Designing a minibinder against ArsR1

The target is the ArsR1 protein: MTAHKEHLGEEHDALVKRGQSHVPDEKTAKELSELFKVVSDPTRIKILWAIGGGEVCVCCISELLGMSVSAVSHQLKTLRQAHLVKARREGRNIYYSLDDHHVKILLDVLLEHMEE

The starting binder is: SEEEKKELARQLIPAAEYFVENTKDEQEKLGAYIILVLLHKNLKDSGFKYAVKRFKEYVETIPDNPQAKELVEIVEKLENS

The two are predicted to dock like this:
């Protein structure tokens, strides 16, 4: 139970609500929208989980998840457009990894309990 | 690092709450609820049970969404872990 703050009850709530009315700018709102749409899709969560262990080629993801290569490639394009993964070309192969350290931290937070 | 994870969670919870309250997009709302569940689970705070309750109540309003059904299974595993 939260501690009771009688003398600041109504006035405190009004001040907090004014501070919390800050609307994110359009770019930030768009990035958050893409993130939330990604995590609403269990298939994309599984792909991100597969990549979280390190750099992976499309064929390995296809085999691991039992999906066609074309289906995995389509999902990876969407994830790249959402700035969650990046691609690296090495000869004929394209490898995917998490876009940066902050994305890895995010996925560790979100997916830590799903490994059981 | 654990401090980086907690800082990220503190930044994302208000954003997810904003979207839960303001969005009309079903996928955005599902995603925002899932983020809240996962963040509160990671923080191990008292908000986890409430986040799960809110998520399940929302899913009851969209009974024909198959992604939501699969997400309920994921959340129920988190409750039992």
């Amino acid at each position: 139970m939260t501690a009771h703050k009688e003398h600041l009850g109504e006035e405190h709530d009004a001040l907090v609500k004014r501070g919390q009315s800050h609307v994110p700018d359009e770019k930030t709102a768009k990035e958050l929208s893409e993130l939330f749409k990604v995590v609403s899709d269990p298939t994309r969560i599984k792909i991100l989980w597969a990549i979280g262990g390190g750099e992976v080629c499309v064929c390995c993801i296809s085999e691991l998840l039992g999906m066609s290569v074309s289906a995995v490639s389509h999902q990876l394009k969407t994830l790249r457009q959402a700035h969650l993964v990046k691609a690296r070309r090495e000869g004929r192969n394209i490898y995917y990894s998490l876009d940066d350290h902050h994305v890895k931290i995010l996925l560790d937070v979100l997916l830590e309990h799903m490994e059981e | 690092s654990e401090e980086e994870k907690k800082e990220l969670a503190r930044q994302l919870i208000p954003a997810a709450e904003y979207f839960v309250e303001n969005t009309k997009d079903e996928q955005e709302k599902l995603g925002a609820y899932i983020i809240l569940v996962l963040l509160h689970k990671n923080l191990k705070d008292s908000g986890f049970k409430y986040a799960v309750k809110r998520f399940k109540e929302y899913v009851e309003t969209i009974p024909d969404n198959p992604q939501a059904k699969e997400l309920v299974e994921i959340v129920e595993k988190l409750e039992n872990s």

All structures and binding changes here are computed from predicted interfaces, not measured.

1. Q: What happens if the binder's Glu28 goes to Met and Glu70 to Asn? A: Predicted affinity decreases sharply, so the starting design stays. Glu28 had hydrogen-bonded to target Ser33, and Glu70 had formed a salt bridge with target Lys46. Losing these polar links may be the cause, but the new binder cannot be placed reliably.

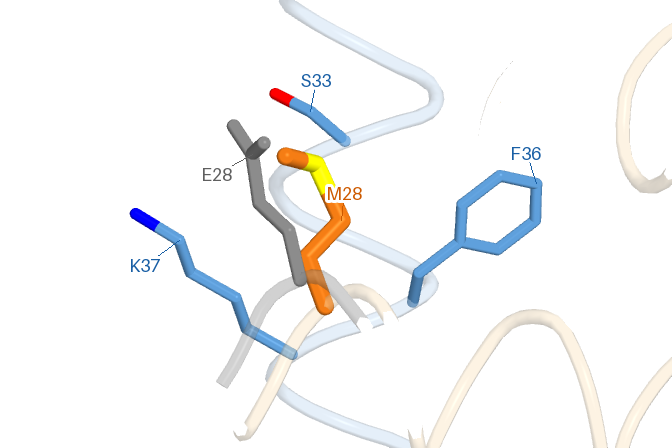
Glu28 to Met, with the old side chain gray, the new one orange, and target Ser33, Phe36 and Lys37 blue. Dashes in these pictures mark polar contacts in a single prediction; the discussion ignores those that don't recur across predictions.

2. Q: What about Glu4 to Lys, Lys5 to Arg and Leu38 to Val? A: Predicted affinity is essentially unchanged, and the swaps are not kept. Binder position 5 shifts from target Val109 to Ile105, while Val38 retains target Leu110 and adds Val109. Gains and losses elsewhere may balance out.

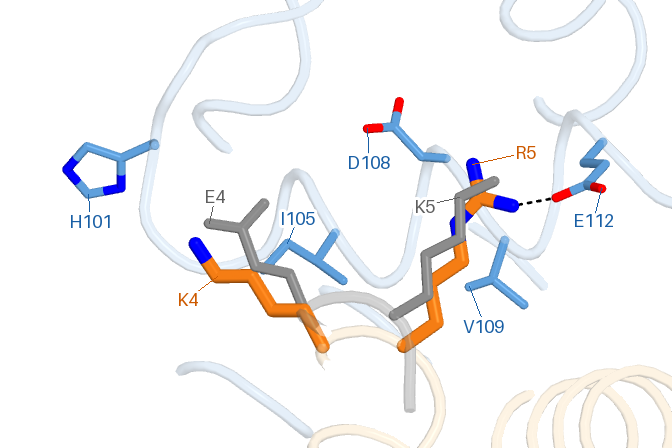
Lys5 to Arg and Glu4 to Lys, with target His101, Ile105 and Val109.

3. Q: How does the binder fare with Ile34 to Phe and Gln67 to Asn? A: It ranks far higher and becomes the best design so far. Where Ile34 only grazed target Val39, the larger Phe34 rests against Val39 and Ile45. Asn67 stays against target Pro42 and adds a hydrogen bond to the Ser40 backbone. Fuller hydrophobic packing, the new bond or both could be responsible.

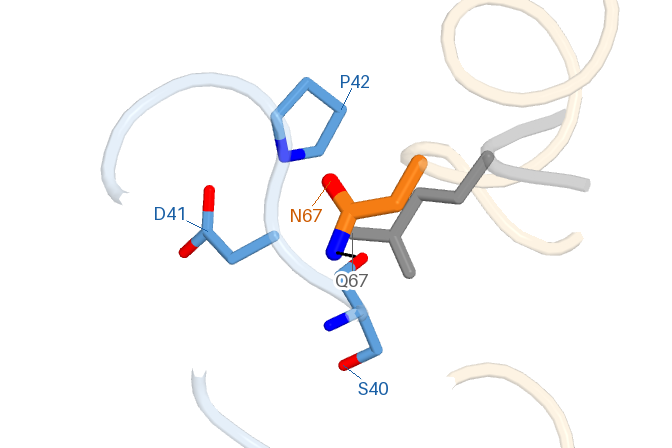
Gln67 to Asn, with target Ser40, Asp41 and Pro42.

4. Q: Building on that, what do Glu28 to Leu and Lys77 to Ile do? A: They are predicted to weaken binding greatly and are dropped. Leu28 still meets target Ser33 and Lys37 and adds Phe36, but its side chain cannot hydrogen-bond to Ser33. Binder position 77 has no lasting target contact either way, so suspicion falls on the lost bond.

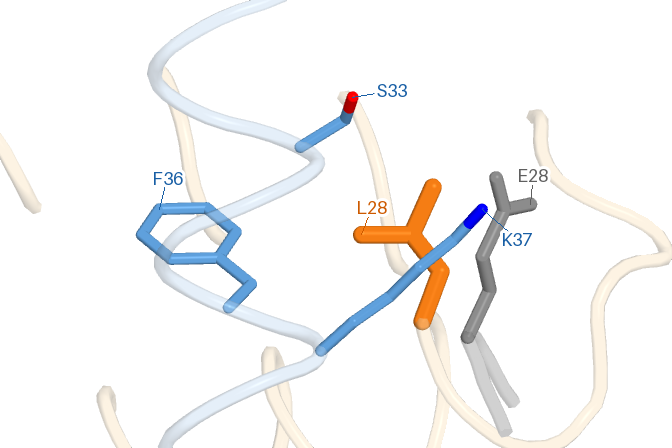
Glu28 to Leu, with target Ser33, Phe36 and Lys37.

5. Q: Suppose we try Lys5 to Tyr, Gln11 to Trp and Leu38 to Ile? A: The design ranks lower and is set aside. Tyr5 gives up the salt bridge that Lys5 makes with target Glu112 in the best design so far. Trp11 moves from target Lys17 to His102, and Ile38 adds target Val109. The new packing may not repay the lost charge pair.

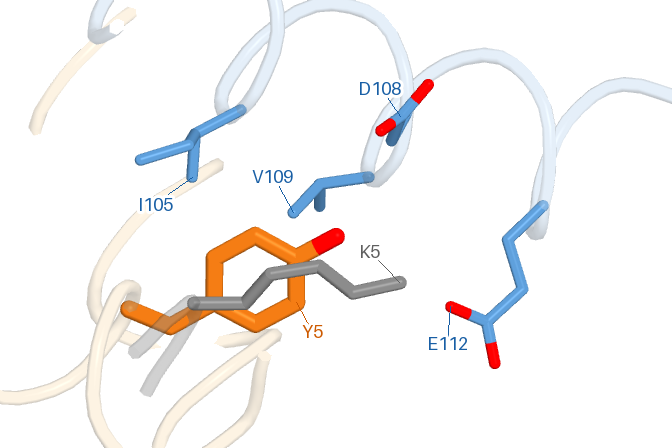
Lys5 to Tyr, with target Ile105, Asp108, Val109 and Glu112.

6. Q: What follows from Leu38 to Phe and Leu71 to Asp? A: Predicted affinity decreases, and neither swap stays. Phe38 adds target Val109, but Asp71 scarcely reaches target Ser40 and Pro42, which Leu71 had covered. A short, charged side chain is probably a poor partner for the nonpolar proline ring.

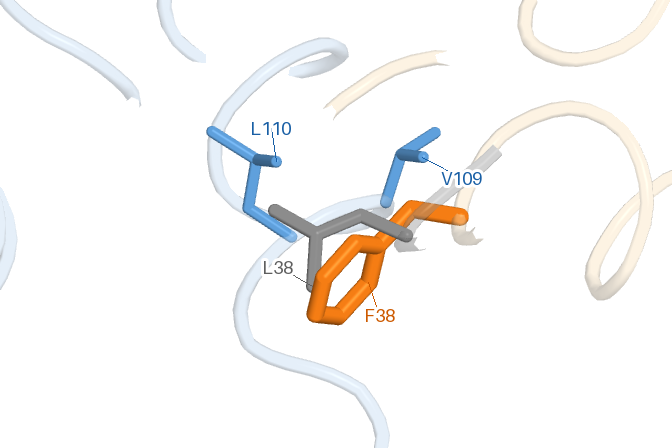
Leu38 to Phe, with target Val109 and Leu110.

7. Q: And Ala16 to Tyr with Leu30 to Glu? A: This design ranks far lower and is discarded. Ala16 had sat against target Phe36, and Leu30 against target Ser40. No trustworthy bound arrangement emerges, so crowding by the tyrosine or an unwelcome charge from the glutamate remains conjecture.

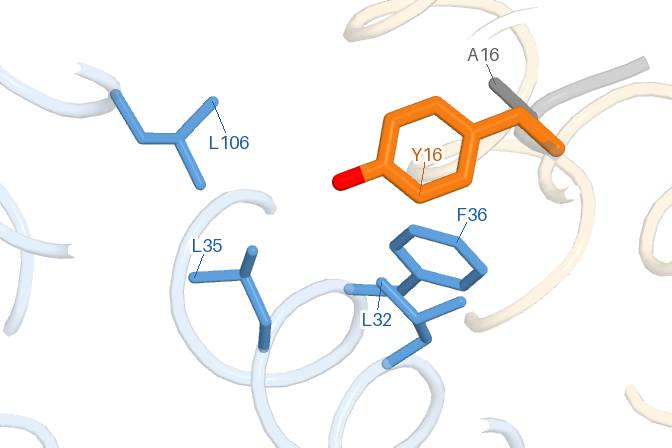
Ala16 to Tyr, with target Leu32, Leu35, Phe36 and Leu106.

8. Q: How do Leu12 to Ile and Lys41 to Ala play out? A: They are predicted to weaken binding and are left behind. Binder position 12 only brushes the target before and after, and Ala41 still touches target His113. These contacts explain little, although elsewhere the binder's Phe34 loses target Ile45.

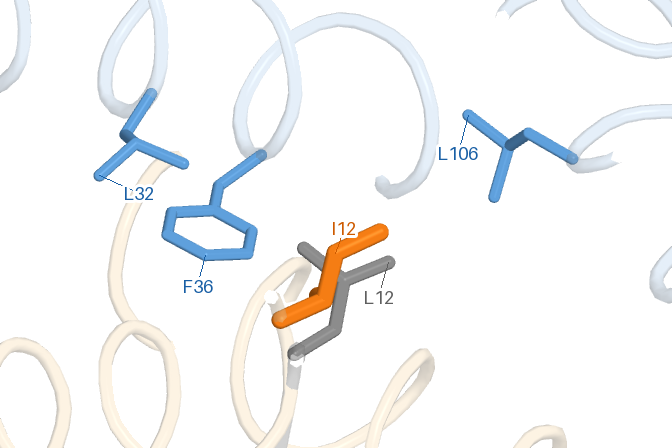
Leu12 to Ile, with target Leu32, Phe36 and Leu106.

9. Q: What would you expect from Ala16 to Arg and Tyr18 to His? A: Predicted affinity decreases steeply, so both are rejected. The complex is too uncertain to read new contacts. Arginine may not fit where alanine met target Phe36, and histidine may cover target Val23 and Pro24 less well than tyrosine did.

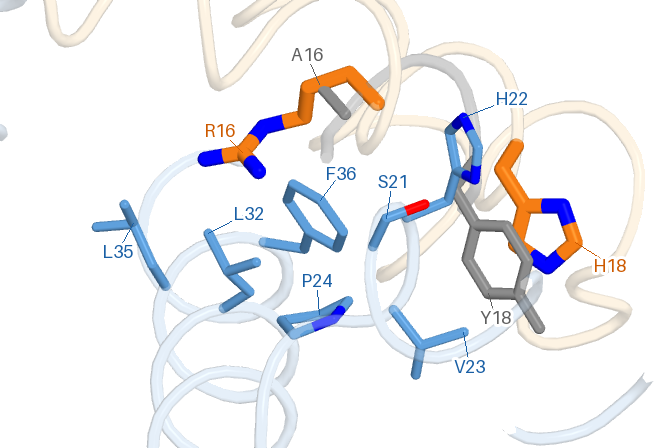
Ala16 to Arg and Tyr18 to His, with target Val23, Pro24 and Phe36.

10. Q: What if we combine Ala16 to Phe, Gln27 to Tyr and Ile35 to Trp? A: The design ranks much lower and goes no further. Ala16 and Ile35 had shared target Phe36, with Ile35 also meeting target Leu35, Val39 and Leu110, while Gln27 had hydrogen-bonded to target Ser40. The aromatic rings may overfill this surface, though there is no dependable model of the complex to check.

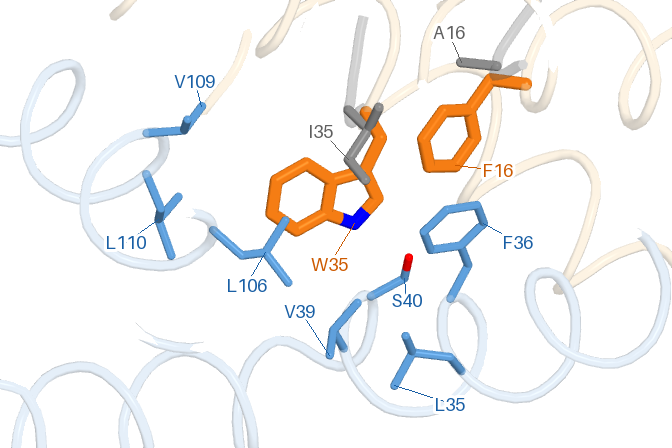
Ile35 to Trp and Ala16 to Phe, with target Leu35, Phe36, Val39 and Leu110.

11. Q: Where do Lys5 to Asn and Phe19 to Leu take us? A: Predicted affinity decreases greatly, and the best design so far stands. Phe19 had spanned target Ala29, Leu32, Ser33 and Phe36, whereas Leu19 reaches only Phe36. Neutral Asn5 also forfeits the salt bridge to target Glu112. Both losses plausibly matter.

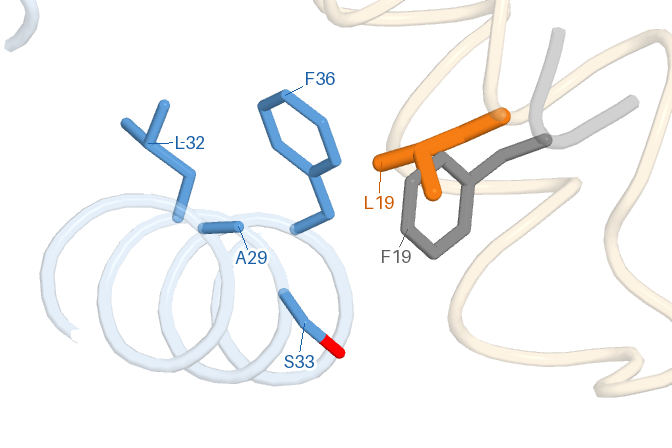
Phe19 to Leu, with target Ala29, Leu32, Ser33 and Phe36.

12. Q: What comes of Gln27 to Ala, Lys44 to Arg and Ile74 to Trp? A: Predicted affinity increases, and all three carry forward. Ile74 had met only target Met114, while the broad Trp74 ring also lies against target Pro42, Ile45 and Lys46. Ala27 trades a hydrogen bond to target Ser40 for contact with Lys37, and loop position 44 still just skims target His113. Tryptophan's wider coverage is a plausible contributor, but it is not tested alone.

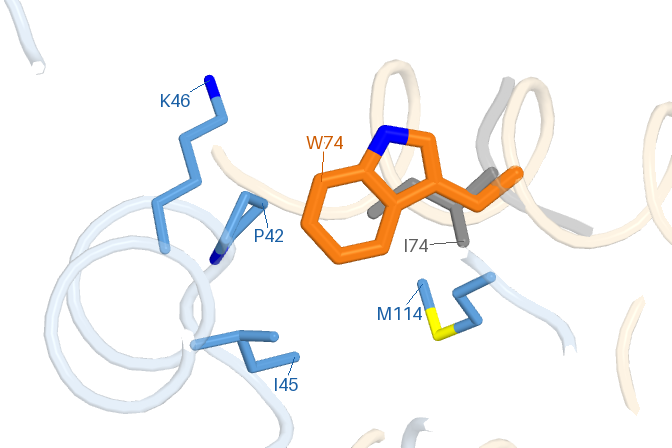
Ile74 to Trp, with target Pro42, Ile45, Lys46 and Met114.

13. Q: From there, how about Glu4 to Leu, Leu12 to Phe and Ala32 to Val? A: The result ranks lower and is not kept. Phe12 gains target Leu32 and His102, and Val32 stays on target Phe36, but position 4 lets go of target Ile105. The binder's Lys5, Leu8 and Ala15 also lose contacts, suggesting that added bulk shifts its first helix.

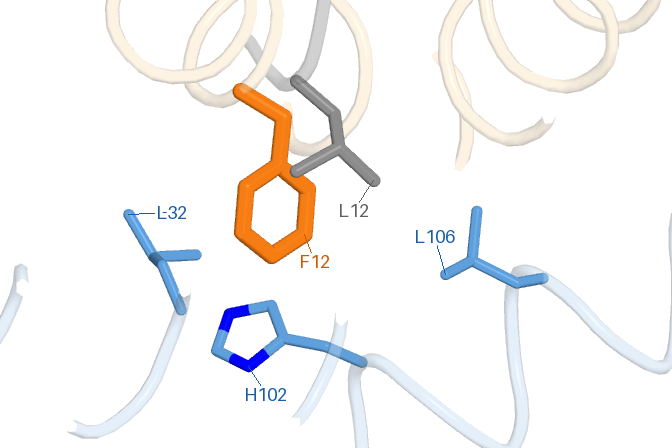
Leu12 to Phe, with target Leu32, His102 and Leu106.

14. Q: What is the effect of Phe19 to Trp, Glu28 to Asp and Leu78 to Phe? A: They are predicted to weaken binding substantially, and none stays. Trp19 loses target Leu32. Yet Asp28 keeps the hydrogen bond to target Ser33 and gains a salt bridge with Lys37, while Phe78 adds target Met114. The contacts do not account for so large a drop.

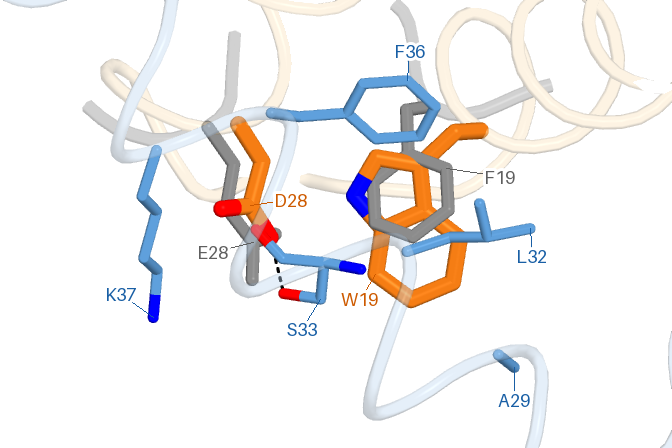
Phe19 to Trp and Glu28 to Asp, with target Leu32, Ser33, Phe36 and Lys37.

15. Q: How does Phe19 to Leu do alongside Leu39 to Val? A: Predicted affinity decreases, so the pair is dropped. Leu19 again holds only target Phe36, and the shorter Val39 nearly loses target Leu110. Both swaps trim hydrophobic side chains, probably loosening the fit.

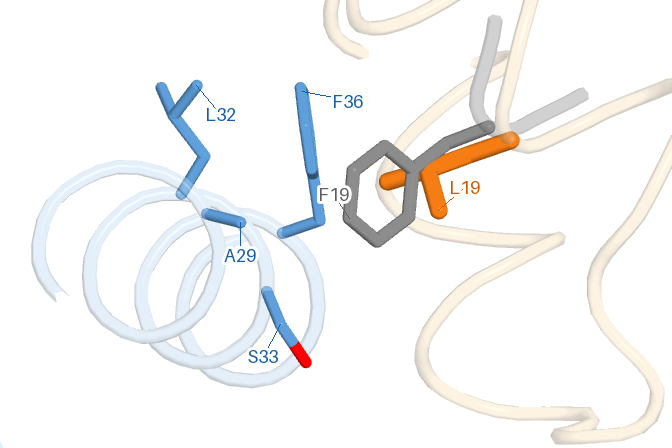
Phe19 to Leu, with target Ala29, Leu32, Ser33 and Phe36.

16. Q: What about Glu4 to Trp, Ala9 to Ile and Phe19 to Tyr? A: This design ranks lower and is passed over. Trp4 adds target His102, Ile9 settles against target Val109, and Tyr19 hydrogen-bonds to the backbone of target Ala29 while keeping its other neighbors. These apparent gains leave the decline unexplained, though burying a hydroxyl can be costly.

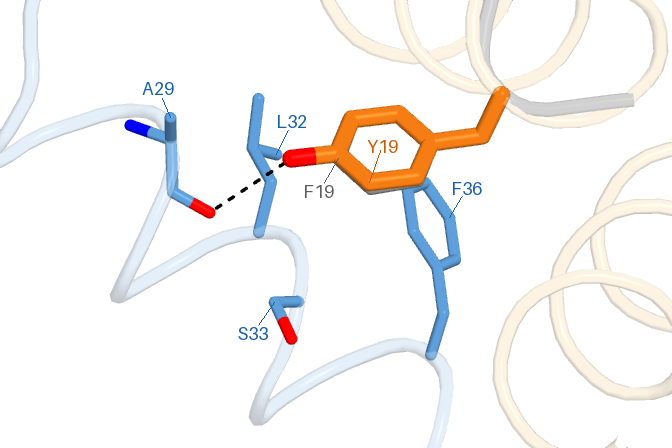
Phe19 to Tyr, with the old binder laid onto the new pose and target Ala29, Leu32, Ser33 and Phe36 shown.

17. Q: And if the swaps are Phe19 to Met and Leu71 to Phe? A: Predicted affinity decreases sharply, and neither is adopted. Phe71 adds target Ile45, but Met19 loses target Ala29 and Leu32, and the binder's Glu28 loses its hydrogen bond to target Ser33. Flexible methionine may support this patch less well than a flat ring.

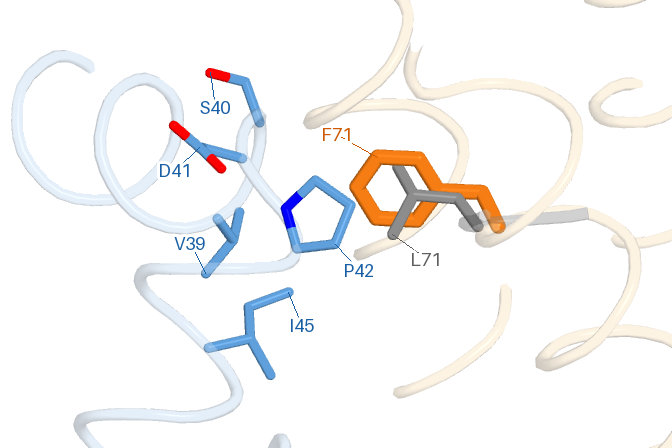
Leu71 to Phe, with target Ser40, Pro42 and Ile45.

18. Q: What do Ala16 to Leu and Glu70 to Phe bring? A: They are predicted to weaken binding greatly and are discarded. The binder has no reliable placement. Leu16 may crowd target Phe36, and Phe70 cannot reproduce the salt bridge to target Lys46.

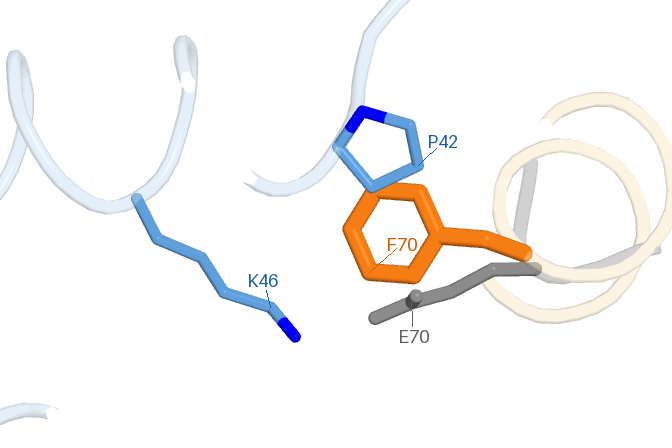
Glu70 to Phe, with the variant laid onto the earlier design's pose and target Pro42 and Lys46 shown.

The best overall is design 12, which ranks far higher than the start and has a confidently predicted interface. It carries Gln27 to Ala, Ile34 to Phe, Lys44 to Arg, Gln67 to Asn and Ile74 to Trp.

Its sequence is: SEEEKKELARQLIPAAEYFVENTKDEAEKLGAYFILVLLHKNLRDSGFKYAVKRFKEYVETIPDNPNAKELVEWVEKLENS

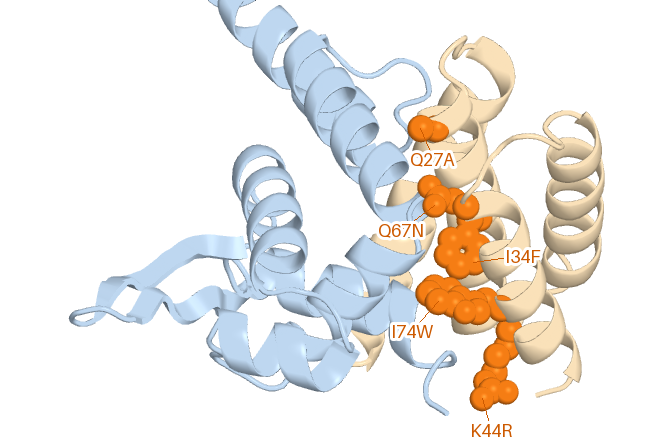
The final complex, with the target pale blue, the binder pale orange and side chains that differ from the start as orange spheres.

So what does ArsR1 want from a binder? Because the swaps come in groups, each positional lesson is an inference. The predictions favor a closely fitted hydrophobic center around target Phe36, made from the binder's small Ala16, aromatic Phe19 and branched Ile35. They favor large rings at binder positions 34 and 74, covering target Ile45 and Met114, with nonpolar Leu71 against target Pro42. Around these, they favor polar links from binder to target: Lys5 with Glu112, Glu28 with Ser33, Asn67 with the Ser40 backbone, and Glu70 with Lys46.

The predictions disfavor designs that enlarge the binder's Ala16, replace Phe19 even with another aromatic, make Glu28 hydrophobic, remove the charge of Glu70 or put aspartate at position 71. Extra contacts alone do not ensure higher predicted affinity: the favored designs add packing while preserving the fit around target Phe36.